Mutations in a nanobody directed at very short patch repair endonuclease

The nanobody covers a largely hydrophobic surface of very short patch repair endonuclease from Eubacteriales, formed by two helices, a short strand and a connecting loop. All structures and binding outcomes described here are computed from modelled interfaces, and none is measured.

Target sequence: MRYRKNYKKLPGTPDIAITKYRIAIFCDSEFFHGYNWEIKKQKLGHNREYWIKKIERNMARDRENNFKLIAMDWIPMHFWGQEIQKHTGECVQAVEDLIFELQMSQFDVMISGTRDYIEDIKL

Starting nanobody: QVQLQESGGGLVQAGGSLRLSCVASGRISDSDFLVWFRQAPGKERKFVAAIEDEEVDYAESVKGRFTISRDNAKNTVHLQMNSLKPEDTAVYYCHSIQGGPPSLYWGKGTQVTVSS

Backbone model:
Amino acid sequence: MRYRKNYKKLPGTPDIAITKYRIAIFCDSEFFHGYNWEIKKQKLGHNREYWIKKIERNMARDRENNFKLIAMDWIPMHFWGQEIQKHTGECVQAVEDLIFELQMSQFDVMISGTRDYIEDIKL
Amino acid sequence: QVQLQESGGGLVQAGGSLRLSCVASGRISDSDFLVWFRQAPGKERKFVAAIEDEEVDYAESVKGRFTISRDNAKNTVHLQMNSLKPEDTAVYYCHSIQGGPPSLYWGKGTQVTVSS
Repeated sequence: MRYRKNYKKLPGTPDIAITKYRIAIFCDSEFFHGYNWEIKKQKLGHNREYWIKKIERNMARDRENNFKLIAMDWIPMHFWGQEIQKHTGECVQAVEDLIFELQMSQFDVMISGTRDYIEDIKL
Repeated sequence: QVQLQESGGGLVQAGGSLRLSCVASGRISDSDFLVWFRQAPGKERKFVAAIEDEEVDYAESVKGRFTISRDNAKNTVHLQMNSLKPEDTAVYYCHSIQGGPPSLYWGKGTQVTVSS
């Protein structure tokens, strides 16, 4: 098993957690997480004050969770619901590309450190 | 495709100050996360500080002593380190998480050594 669904052990309870690579994936509802918020905020009608407060609280919570994840050396990754539904293959490819980048990053750091040590010995 | 380069490291006595800079070769935006990590020899890398838009976060061990800031016009993030301790000795890495989907960039690091 390569991932966990609705992983409650992490800030924000990501919809998918890839623990080997510390990737936390969130599927965000456009309405509740402020997609095009400045435009949509202006167009709110009934119960405007209630909805503005609720959505902006969710956006602040999302930001707080991103900071917490980054402090834990996790990478938060957000997709809008419509992205997932309409562009599923592209979302999967983006996750796979991130995993590949993380693998190459670890390889480059390890090789660089080893080479420096060997060169120092030749003194 | 974005390259990060740290500078400002060096040797300093305990209680001293250093200012680290990290210059990005590409444009950075307010929505990008700009992060400092550090790694002491033989230890896992540890979070130091992060900034996104106007929001900042710090590791507990550096709160009140370190300040992260950024200048988007110059594609630069800074780490002001005051009241330095020998425990702050490490290689400091600049890290950027950009875009959605995220792209990850790491600098090569700058050595900070704090003598007692």

Residues are numbered sequentially along each chain, without an antibody numbering scheme. At the start, the binder's CDR1 and CDR2 cover the target helix bearing Arg63, Phe67 and Ile70, while framework residues Phe37 and Arg45 meet the target's loop residue Asp73. CDR3 reaches the target strand at Ile75 and Met77 and the helix bearing Ala94, Leu98, Glu101 and Leu102. Mutations are all in the binder, and each variant is built on the running best, initially the starting nanobody.

I97T is predicted to compromise binding severely. Ile97 in CDR3 rests against the target's Ile70, whereas the threonine variant cannot be placed reliably on the target. A smaller, more polar side chain probably suits this hydrophobic spot poorly.

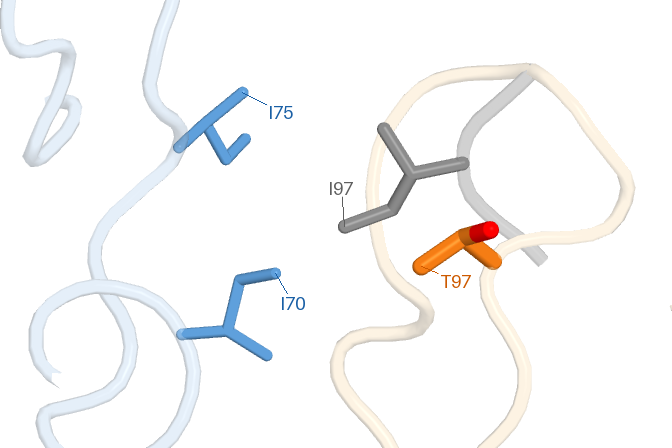
I97T near the target's Ile70 and Ile75, with the old side chain in gray, the new one in orange and target residues in blue. Each close-up shows one of several predicted models, with close polar atoms joined by dashes; the discussion ignores those that don't recur across predictions.

Carrying H95F, the binder forms a predicted interaction that is weaker than that of the running best. His95 in CDR3 only grazes the target's Ile75, and phenylalanine leaves the binding mode uncertain. So slight a contact does not explain the loss.

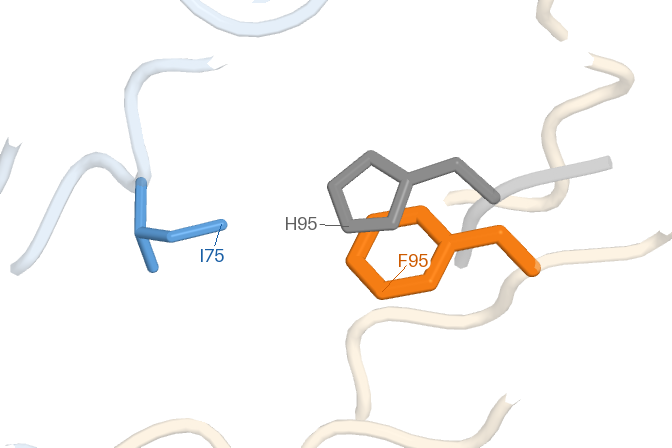
H95F beside the target's Ile75.

With F33I and L104Q in place, the binder is expected to fall far short of the running best. Phe33 in CDR1 lies against the target's Asn66, Phe67 and Ile70. Leu104 in CDR3 nestles among the target's Ile75, Leu98, Glu101 and Leu102, with a backbone hydrogen bond to Glu101. No dependable complex emerges, and either mutation could be responsible.

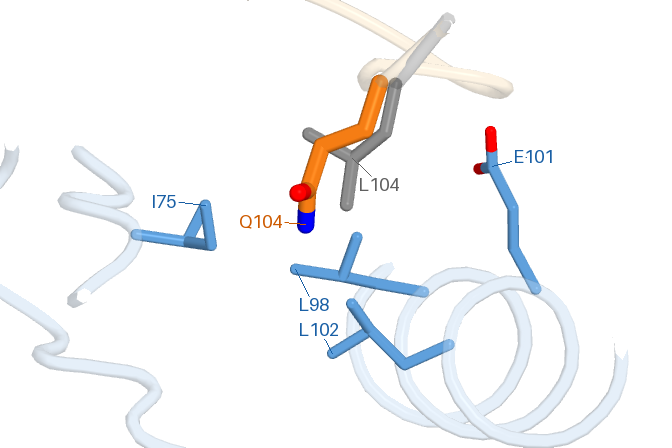
L104Q with the target's Ile75, Leu98, Glu101 and Leu102, the variant laid onto the earlier pose.

L104Q alone is predicted to weaken binding greatly. The modelled placement is again unreliable, so this mutation is enough to do the damage. In the starting background, a polar amide apparently cannot stand in for leucine against the target's Ile75, Leu98 and Leu102.

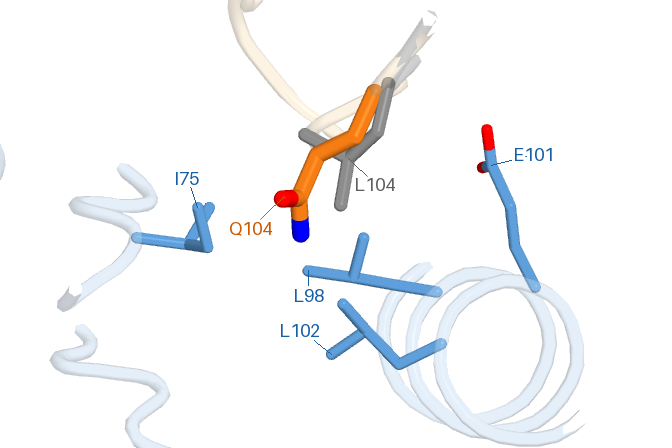
L104Q laid onto the earlier pose, among the target's Ile75, Leu98, Glu101 and Leu102.

Carrying E52D and D53E, the binder has a much weaker computed interaction than the running best. In CDR2, Glu52 forms a salt bridge with the target's Arg63 and leans on Phe67, while Asp53 only brushes Arg63. The variant finds no convincing orientation. Both charges are preserved, which points to side-chain length or shape, at either position.

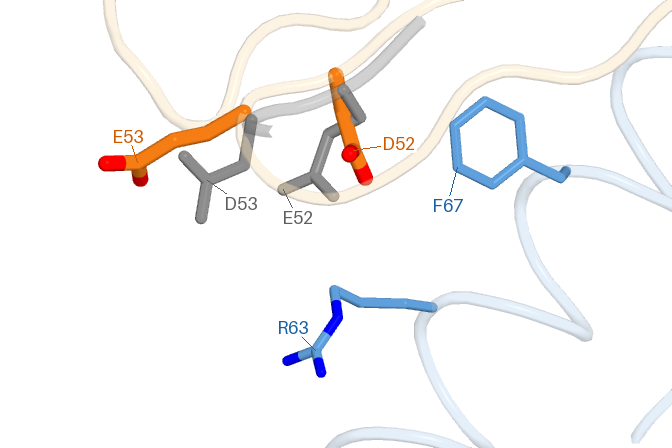
E52D and D53E near the target's Arg63 and Phe67.

With D57E in place, the binder is predicted to roughly match the running best. Aspartate and glutamate at this CDR2 position both lie against the target's Phe67, so lengthening the acid brings no new partner. The running best is unchanged.

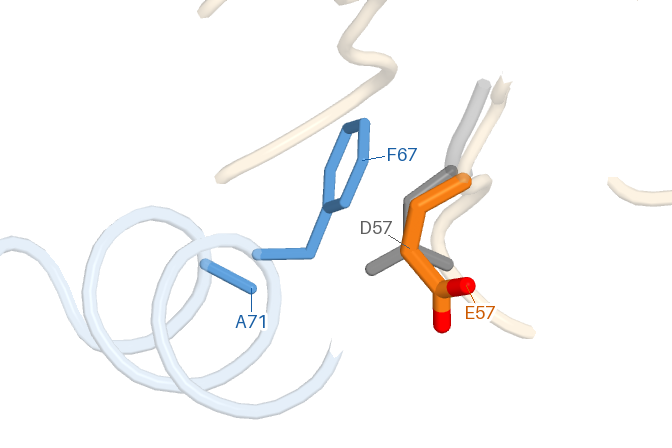
D57E beside the target's Phe67 and Ala71.

V56P with P101I appears about neutral for predicted binding. Position 56 in CDR2 loses a faint contact with the target's Phe67, and position 101 in CDR3 trades its contact with the target's Ala94 for a graze of Met77. The binder shifts: its Phe33 leaves Asn66 and Ile70 for Arg63, its Val35 moves from Ile70 to Phe67, and its Phe37 picks up Ile70. These exchanges may cancel out, and neither mutation is kept.

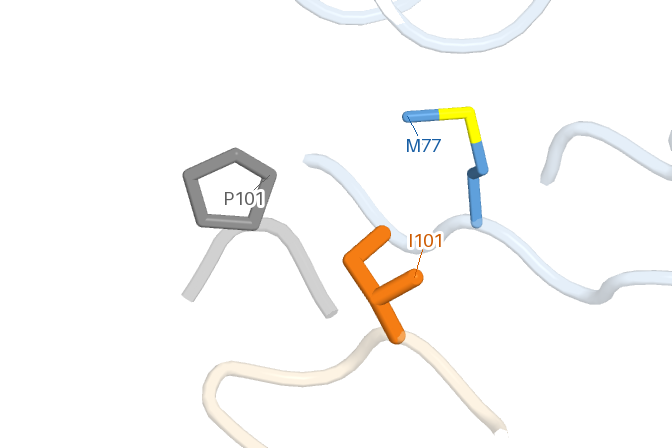
P101I near the target's Met77, with the old binder laid onto the new pose.

Carrying F33V and I97V, the binder forms a predicted interaction far weaker than that of the running best. Both original side chains touch the target's Ile70, and Phe33 also covers Asn66 and Phe67. The variant has no well-defined position on the target. Shrinking both plausibly leaves this helix poorly covered, though their effects cannot be separated.

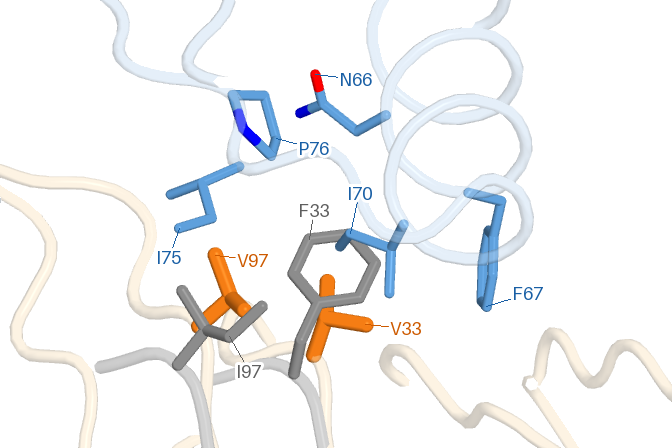
F33V and I97V with the target's Asn66, Phe67, Ile70, Ile75 and Pro76.

With E52Q and V56T in place, the binder is predicted to outbind the running best. Gln52 keeps the contact with the target's Phe67 but gives up the salt bridge to Arg63, which the binder's Glu55 takes over. Thr56, like valine, only skims Phe67. Glutamine preserves the length of glutamate and may relieve charge crowding in an acidic loop, but neither mutation is tested alone. Both are carried forward.

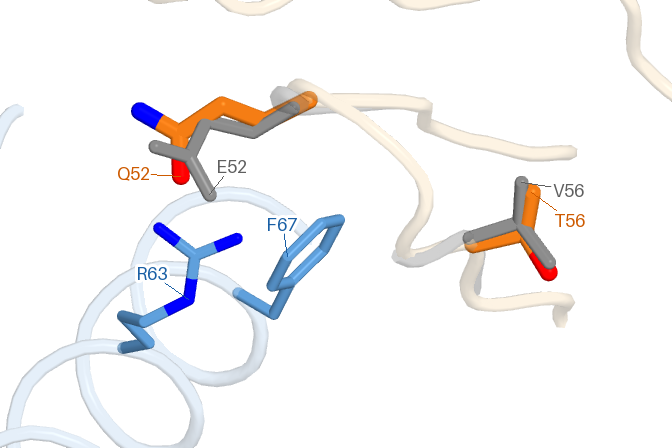
E52Q and V56T beside the target's Arg63 and Phe67.

F33V with P101S is expected to compromise binding severely. Val33 still reaches the target's Asn66 and Ile70 but misses Phe67, and Ser101 exchanges the target's Ala94 for a faint touch on His78. The binder moves, breaking the contacts of its Phe37 and Arg45 with Asp73 and of its Glu55 with Arg63. Its Lys46 and Phe47 engage Asp73 instead, and Phe47 meets Ile70, apparently without making up the loss.

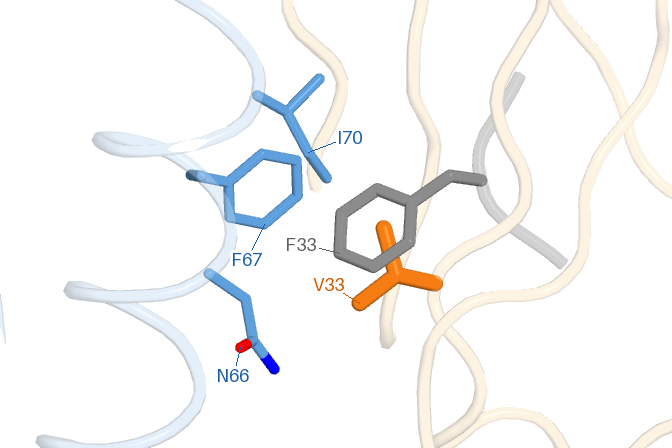
F33V against the target's Asn66, Phe67 and Ile70.

Carrying E55S and L104Q, the binder forms a much weaker modelled interaction than the running best. Ser55 stays against the target's Phe67 but cannot form the salt bridge to Arg63. Gln104 retains the target's Ile75 and Leu98 while losing Leu102 and the backbone bond to Glu101. The binder's Pro101 and Pro102 also release Ala94 and Ile75, respectively, so both ends of the interface lose contacts.

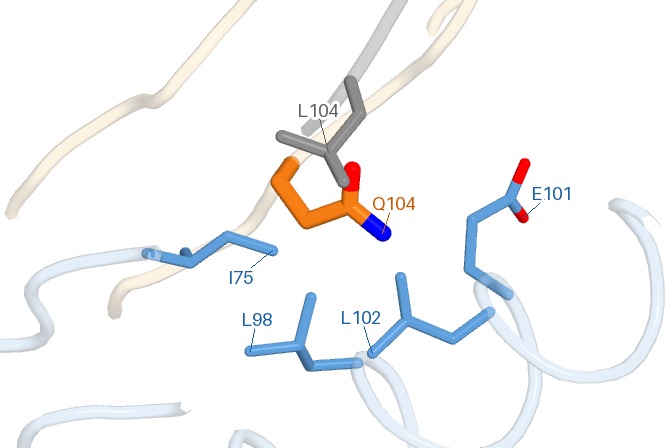
L104Q with the target's Ile75, Leu98, Glu101 and Leu102.

With G100S and L104Q in place, the binder is predicted to outbind the running best. Gly100 has no stable partner, whereas Ser100 grazes the target's His78. Gln104 gives up the target's Leu98 but keeps Ile75, Leu102 and the backbone bond to Glu101, and adds a hydrogen bond to Ser105. The binder's Ile97 gains Ile75, and its Ser103 hydrogen-bonds to Glu101. Glutamine's effect thus seems to depend on context. Serine may settle CDR3 in a shape that accommodates it, although G100S is never tested alone. Both mutations are retained.

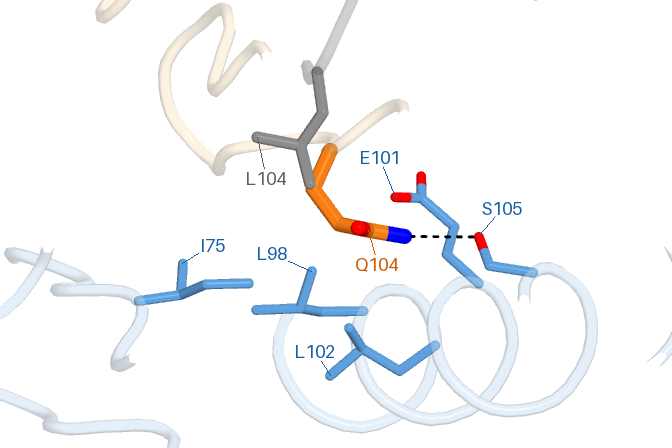
L104Q among the target's Ile75, Leu98, Glu101, Leu102 and Ser105.

P102N with S103G is predicted to weaken binding greatly. Pro102 sits on the target's Ile75 and Met77, while Asn102 merely brushes Met77, His78 and Phe79. Gly103 loses the hydrogen bond to the target's Glu101. The binder slides, parting its Phe37 and Arg45 from Asp73 and its Ile97 from Ile75, despite new framework contacts with the target's Arg22, Ile70 and Asp73. Removing a proline and adding a glycine probably loosens CDR3.

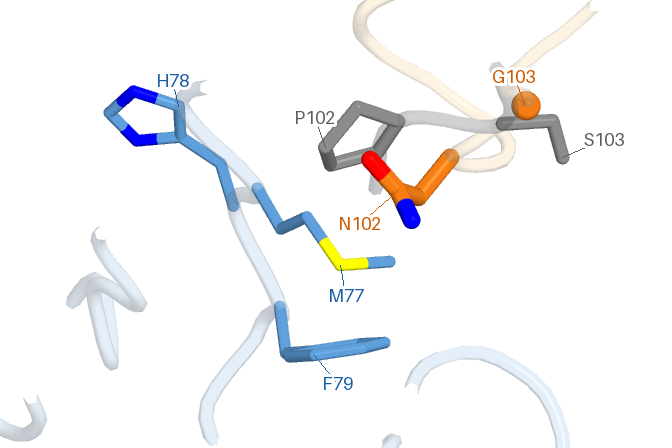
P102N and S103G near the target's Met77, His78 and Phe79, with the old binder laid onto the new pose.

Carrying D57Y, the binder forms a predicted interaction that is stronger than that of the running best. Aspartate touches only the target's Phe67, whereas tyrosine also extends over Lys68 and Ala71. Since glutamate made little difference here, the broad aromatic ring is the likely advantage. The gain comes despite the loss of the hydrogen bond from the binder's Gln104 to Ser105, and D57Y is carried forward.

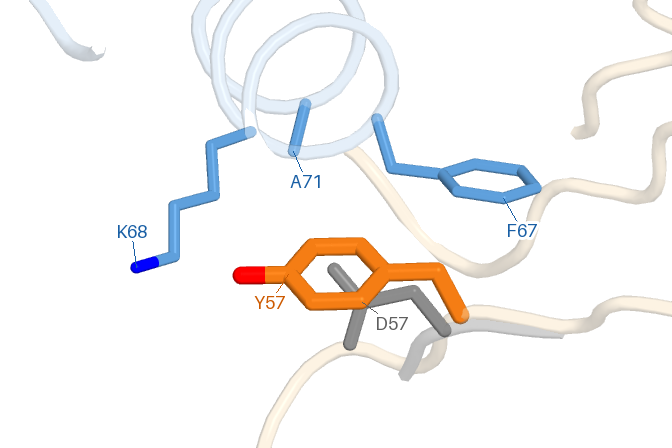
D57Y against the target's Phe67, Lys68 and Ala71.

With P102G and S103K in place, the binder is expected to underperform the running best by a wide margin. Neither new residue holds a stable contact, forfeiting the proline's hold on the target's Ile75 and Met77 and the serine's bond to Glu101. The binder shifts and loses its Phe37 and Arg45 contacts with Asp73 and its Glu55 salt bridge to Arg63. Fresh contacts with the target's Ile70, Glu83 and Glu101 apparently do not compensate.

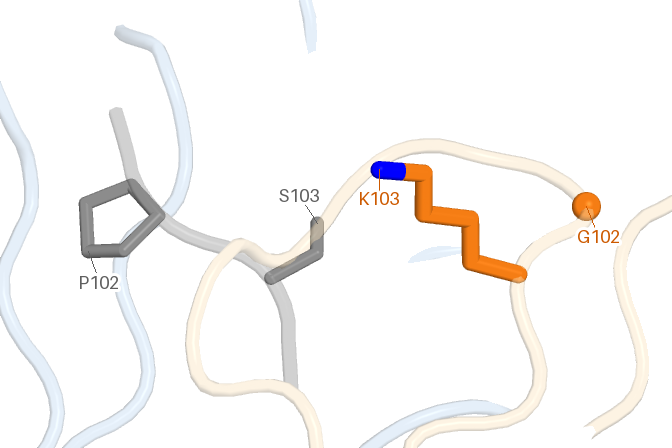
P102G and S103K, with the old binder laid onto the new pose and no target residue close enough to draw.

D53A with G99V is predicted to compromise binding. Neither position has a lasting target contact before or after, so the effect is presumably indirect. The binder's Pro102 leaves the target's Ile75 and replaces Pro101 on Ala94. Valine may distort CDR3 at a position suited to glycine, but a contribution from D53A cannot be excluded.

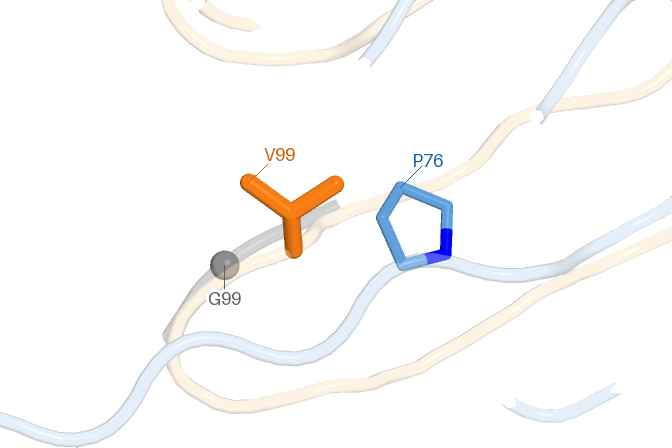
G99V near the target's Pro76, with the old binder laid onto the new pose.

The best design overall carries E52Q, V56T, D57Y, G100S and L104Q. Its interface is modelled with confidence, and its predicted binding is far better than that of the starting nanobody.

Final nanobody: QVQLQESGGGLVQAGGSLRLSCVASGRISDSDFLVWFRQAPGKERKFVAAIQDEETYYAESVKGRFTISRDNAKNTVHLQMNSLKPEDTAVYYCHSIQGSPPSQYWGKGTQVTVSS

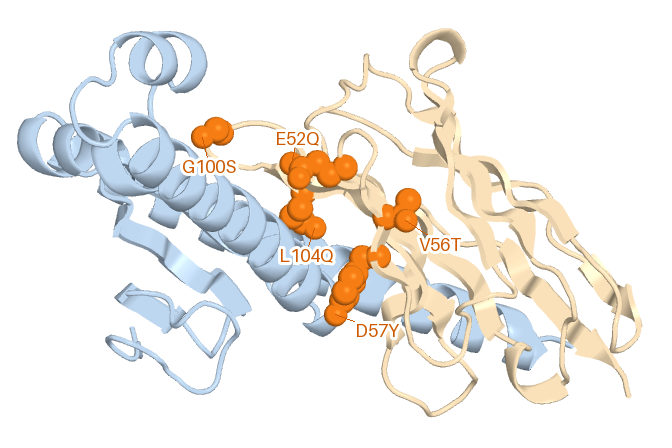
The final complex, with the target in pale blue, the binder in pale orange and side chains that differ from the start as orange spheres.

On the target helix bearing Phe67 and Ile70, the predictions favor large hydrophobic and aromatic side chains: the binder's Phe33, Ile97 and Tyr57. They favor an acid at binder position 55 to pair with the target's Arg63, alongside neutral Gln52 and Thr56, and keeping the binder's Phe37 and Arg45 against Asp73. In CDR3, they favor Pro102 on the target's Ile75 and Met77, with Ser103 and the backbone of residue 104 bonded to Glu101. Binder position 104 is best left as leucine unless glutamine comes with Ser100, a pairing tested only alongside Gln52 and Thr56.

The predictions disfavor smaller side chains at binder positions 33 and 97, phenylalanine at 95, the acid swap at 52 and 53, D53A with G99V, and replacing Pro102 and Ser103 together. Several of these lessons rest on paired mutations, so they apply to the combinations more firmly than to any single residue.